# Side-chain preferences of a nanobody against an Ilyobacter FMN-binding domain protein

## The target and its site

The target was an FMN-binding domain protein from Ilyobacter, and the sequence used may represent one domain of it.

Target sequence: MKKILIGIFVISSLAFGKLQDGKYYVEAEKAEWGWKPFTYMVVKNSEIIEVKHDRKNKKGEIATKDKKYNQSMAKKQGIGIKDAVSKLERDFMKSKDIEEIDSIAGATSTSKEFKAMMRYLVHKAEKGQSGQYKIPNKELK

The binder was a nanobody (VHH) of 113 residues.

Starting sequence: QVQLQESGGGLVQAGGSLRLSCAASGNSISDLYVGWYRQAPGKEREFVAAINIDGNTYYADSVKGRFTISRDNAKNTVYLQMNSLKPEDTAVYYCASLLTGYWGQGTQVTVSS

Residues are numbered sequentially along each chain, not by an antibody scheme. The site on the target comprised helical residues A74 to Q77, D83, K87 and R90, together with two loop segments, G78 to I79 and D102 to G106. Every structure described here, like every gain, loss or lack of effect, is a computational estimate rather than a measurement.

In the starting nanobody, Y33 of CDR1 and framework Y37 formed hydrogen bonds to the target backbone at G78 and Q77, respectively. Binder F47, A50 and Y58 covered the target stretch from A74 to G78. Binder L98 and W103 met target A105, while L99 lay against target I79 and K87. Each variant was built on, and compared with, the best design up to that point, termed the baseline.

## CDR3 against target I79, K87 and A105

The first variant, L98F in CDR3, gave a large predicted loss. Leucine had rested against target A105, whereas the phenylalanine variant could not be placed reliably on the target. A rigid aromatic ring may have been too bulky for this space.

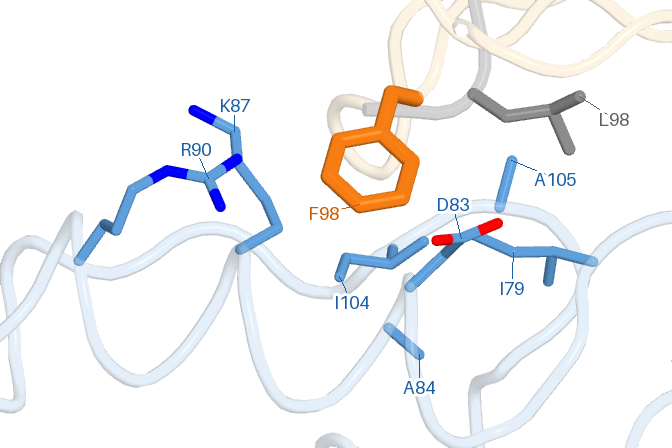
L98F, with the old side chain in gray, the new one in orange and target residues, including I79, K87 and A105, in blue. Here and below, any dashes link polar atoms that lie close in one sampled model; the description keeps to bonds found in a majority of the models.

With L98M, computed binding went up, and the variant became the baseline. Methionine kept the contact with target A105, reached G78 and I79 as well, and formed a backbone-to-backbone hydrogen bond with A105. Its flexible, unbranched chain probably allowed it to settle between the two target loops.

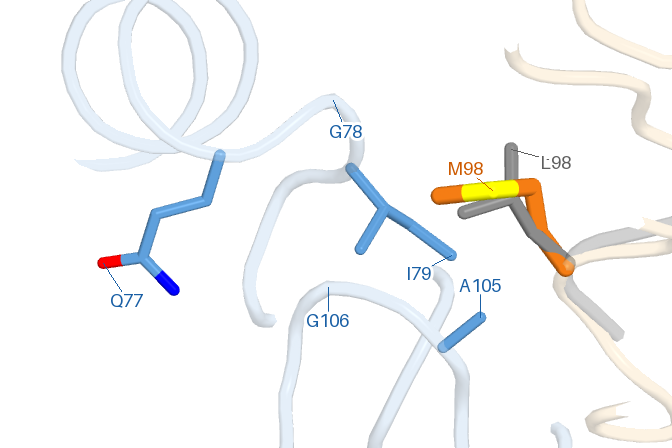
L98M beside target G78, I79 and A105.

The neighbouring change L99F was expected to help and was carried forward. In the baseline, leucine touched target K87 and I104, and its backbone was hydrogen-bonded to K87. Phenylalanine lacked that bond and lay against I79, D83 and K87. The broad ring plausibly suited the nonpolar surface offered by the isoleucine and the hydrocarbon portion of the lysine.

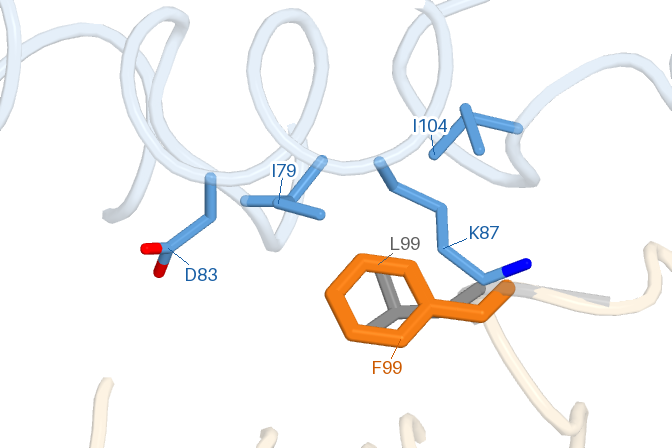
L99F among target I79, D83, K87 and I104.

S97R, also in CDR3, was expected to be a much weaker binder. The small serine had only grazed target A105, and with arginine no dependable binding arrangement emerged. Since there was little contact to lose, the long, charged side chain may instead have disturbed the shape of CDR3.

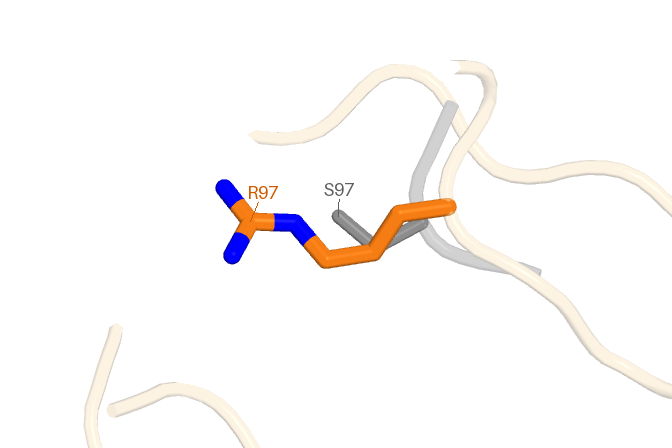
S97R laid onto the earlier design's pose, with no target residue near enough to draw.

## CDR2 at target G78, and the CDR3 patch

In CDR2, A50P sent computed binding sharply down. Alanine had sat against target G78, but the proline variant had no well-defined position on the target. Proline restricts the backbone and removes an amide hydrogen, either of which could have distorted the strand carrying this contact.

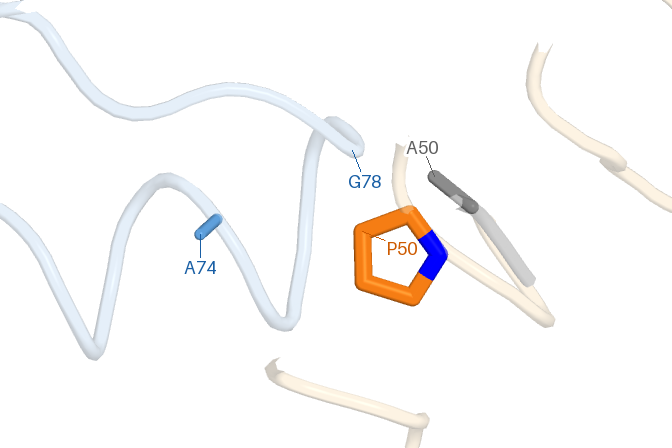
A50P near target A74 and G78.

F99D in CDR3 was expected to hurt badly. The ring had covered target I79, D83 and K87, and without it the binding geometry was uncertain. Aspartate might in principle pair with K87, but losing nonpolar surface and bringing a negative charge near D83 probably outweighed any such attraction.

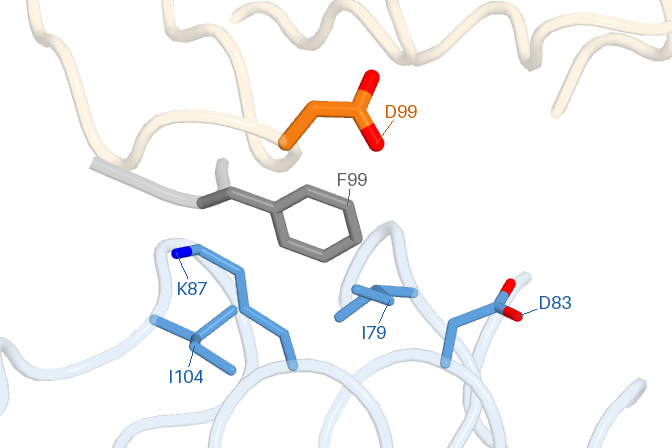
F99D with target I79, D83, K87 and I104.

A50N produced a large predicted loss. The alanine contact with target G78 gave way to a complex that could not be modelled with confidence. Glycine has no side chain and lets a partner approach its backbone closely, which may have left no room for a larger, polar amide.

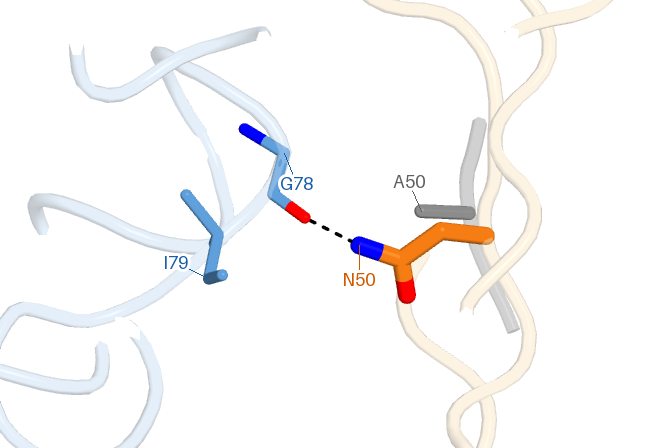
A50N next to target G78 and I79.

The paired CDR3 changes M98L and T100N brought a predicted gain, and both entered the baseline. The restored leucine kept target I79, A105 and the backbone hydrogen bond, but no longer reached G78. Threonine had brushed target D102, and asparagine lightly touched both D102 and S103. Elsewhere, binder Y37 gained packing against target Q77, while binder F99 lost its contact with target D83. Methionine had earlier outperformed leucine, which suggests a contribution from N100, but neither change was tested alone on this baseline.

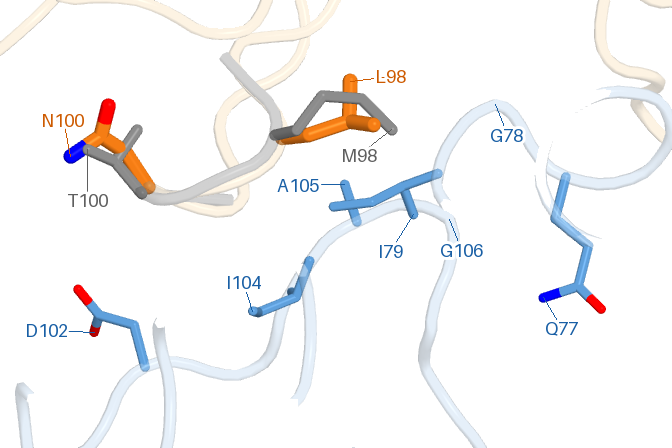
M98L and T100N with target residues including G78, I79, D102 and A105.

When F99D was repeated on the new baseline, computed binding again fell steeply. Phenylalanine had now been lying against target I79, K87 and I104, and the aspartate variant found no reliable placement. The same result in two backgrounds supported the inference that this patch favored a large nonpolar partner.

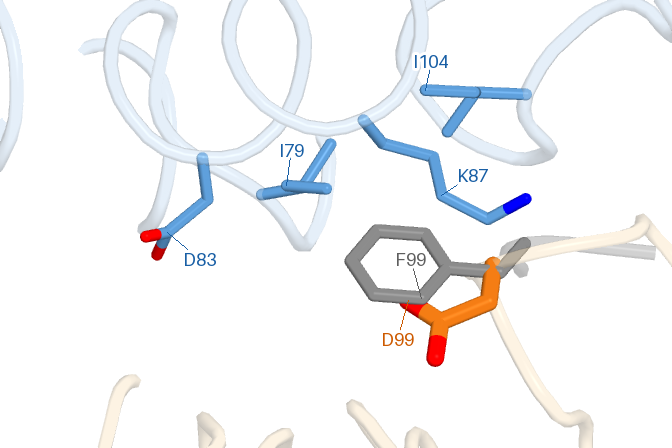
F99D in the N100 background, beside target I79, D83, K87 and I104.

The L98V variant was expected to bind far more weakly. Valine nevertheless retained both of leucine's target partners, I79 and A105, and the backbone hydrogen bond, while binder Y37 added a contact with target G106. The contacts did not explain the loss, although a shorter side chain branched next to the backbone may have filled the space less well.

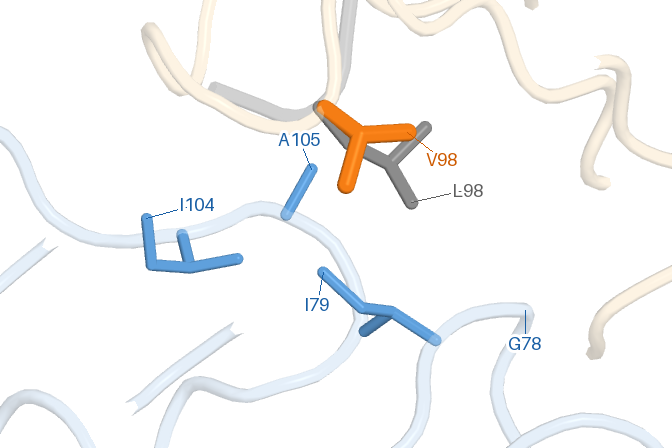
L98V among target G78, I79, I104 and A105.

For A50V, the predicted loss was large. Valine sat against target G78 as alanine had, but binder K64 now lay close to target K75, bringing two positive charges together. The extra bulk may have shifted the nanobody unfavorably, consistent with a close fit that none of the three replacements for alanine could match.

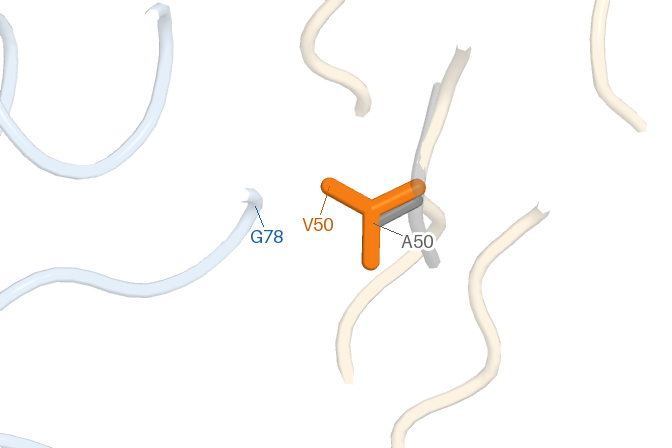
A50V facing target G78.

## CDR1 and CDR2 near target G78 to D83

Combining Y33H in CDR1 with L98I in CDR3 was expected to hurt severely. Tyrosine had hydrogen-bonded to the target G78 backbone and leaned on I79, while leucine had bridged target I79 and A105. The double variant yielded no trustworthy complex. Histidine may have been too short to preserve the bond, and isoleucine branches at the same point as valine, but the two effects could not be separated.

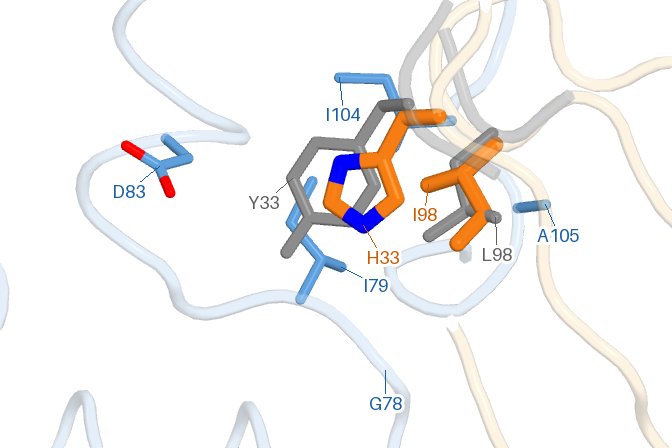
Y33H and L98I with target G78, I79, D83, I104 and A105.

Computed binding dropped substantially with N52F in CDR2. Asparagine had made only glancing contact with target D83, whereas phenylalanine met target F38 and K56 with the nanobody in a different pose. These contacts thus belonged to another arrangement and did not simply extend the existing interface. An exposed aromatic ring may have encouraged that alternative.

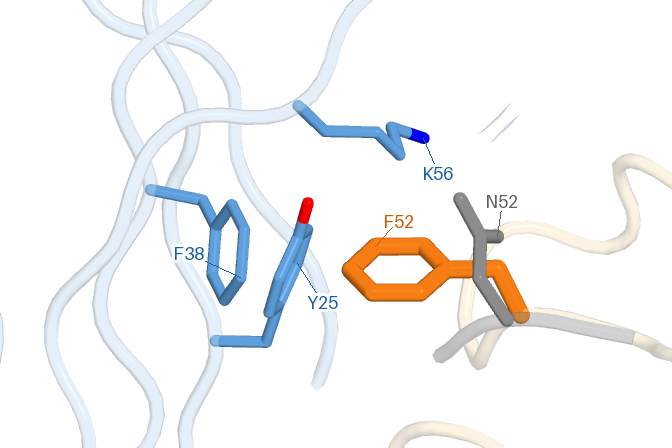
N52F near target Y25, F38 and K56, with the old binder laid onto the new pose.

The single change Y33R gave a large predicted loss. Tyrosine had supplied a hydrogen bond to target G78 and packing against I79, and the arginine variant could not be positioned with any certainty. Arginine can also donate hydrogen bonds, but its flexible, charged chain probably could not replace a flat ring holding a hydroxyl in place.

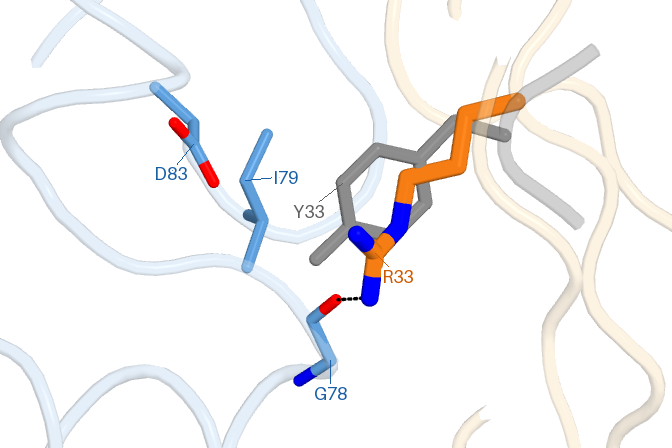
Y33R beside target G78, I79 and D83.

## CDR3 along target D102 to A105, and outer CDR1

G101N in CDR3 was expected to be a stronger binder and became the baseline. Glycine had only skimmed target S103 and A105, while asparagine packed against S103. Binder Y33 also gained packing against target G78. A modest polar side chain appeared to fill unused space beside the serine of this target loop.

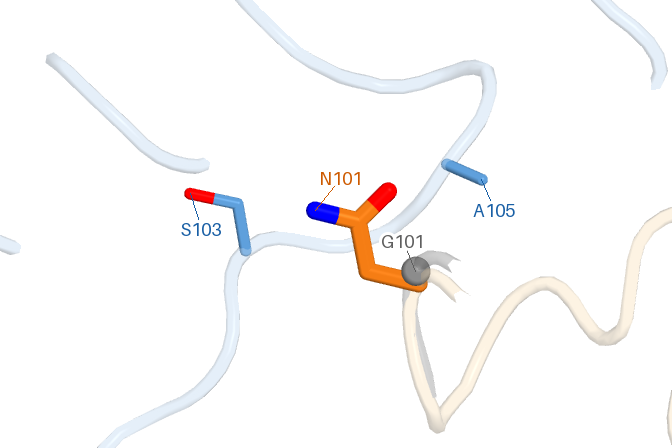
G101N alongside target S103 and A105.

With F99N, computed binding went far down. Phenylalanine had covered target I79, K87 and I104, and no convincing complex was obtained with asparagine. Because asparagine is neutral and similar in size to aspartate, charge alone was unlikely to explain the earlier F99D results. Loss of the nonpolar surface fitted both replacements.

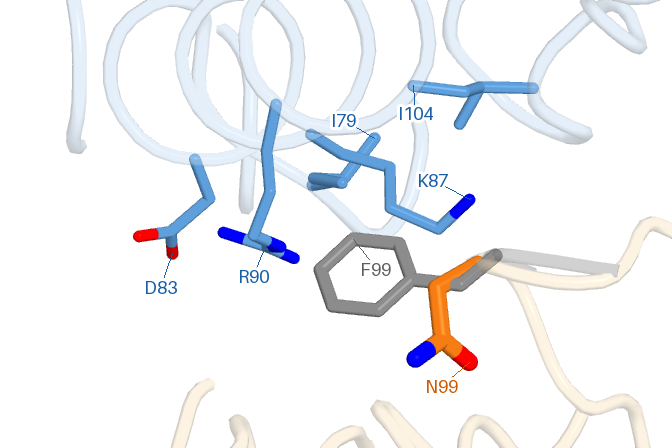
F99N among target I79, D83, K87, R90 and I104.

N100D left predicted binding about the same, and the baseline kept asparagine. Both residues made only marginal contact with target D102. Two neighbouring aspartates might repel each other, but this position was probably too loosely engaged for the charge to matter.

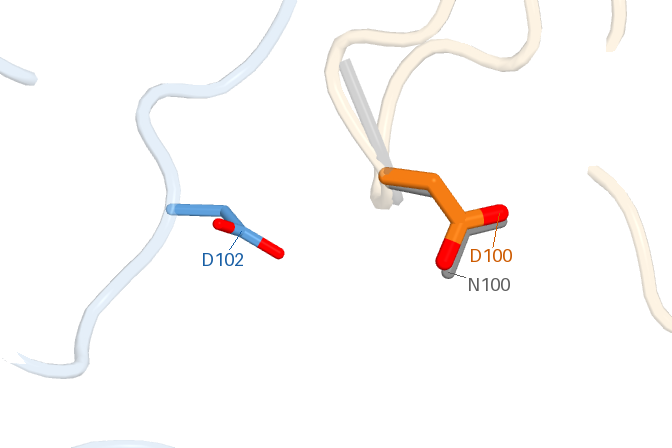
N100D near target D102.

S30A in CDR1 was expected to make no appreciable difference and was not retained. Neither serine nor alanine maintained contact with the target, so removing the hydroxyl presumably cost the interface nothing.

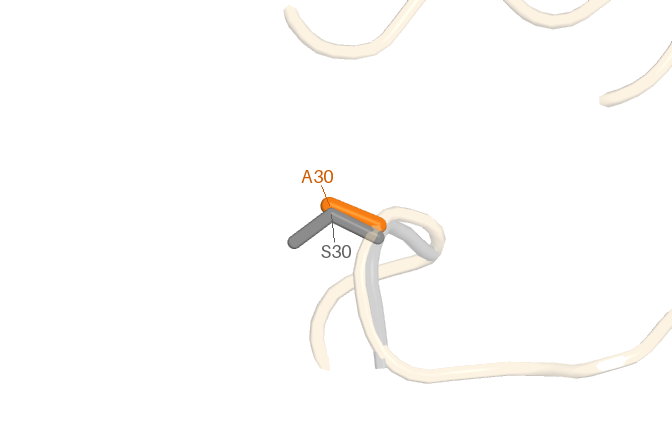
S30A, with no target residue close enough to be shown.

## The interface as a whole

The best design overall carried L99F, T100N and G101N, with position 98 back at its original leucine. It was expected to be a much stronger binder than the starting nanobody, and its interface was modelled with confidence.

Final sequence: QVQLQESGGGLVQAGGSLRLSCAASGNSISDLYVGWYRQAPGKEREFVAAINIDGNTYYADSVKGRFTISRDNAKNTVYLQMNSLKPEDTAVYYCASLFNNYWGQGTQVTVSS

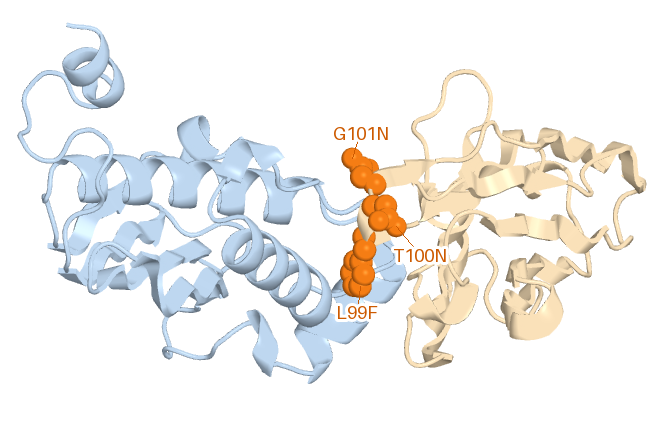
The final complex, with the target in pale blue, the binder in pale orange and side chains that differ from the start as orange spheres.

The predictions favored a binder that fitted closely around target G78 and I79. This meant tyrosine at binder position 33, combining a backbone hydrogen bond with ring packing, and a small alanine at 50. Binder Y37, F47, Y58 and W103 supplied further aromatic contacts, and D61 formed a salt bridge with target K75, although none of these five was varied.

In CDR3, the predictions favored leucine or methionine at 98, between target I79 and A105, and phenylalanine at 99, over target I79, K87 and I104. Asparagine was preferred to glycine at 101, beside target S103. Binder position 100 accepted asparagine or aspartate, and position 30 serine or alanine.

The changes to avoid, on these estimates, were small polar residues at binder position 99, phenylalanine or valine at 98, proline or added bulk at 50, arginine at 33 or 97, and phenylalanine at 52.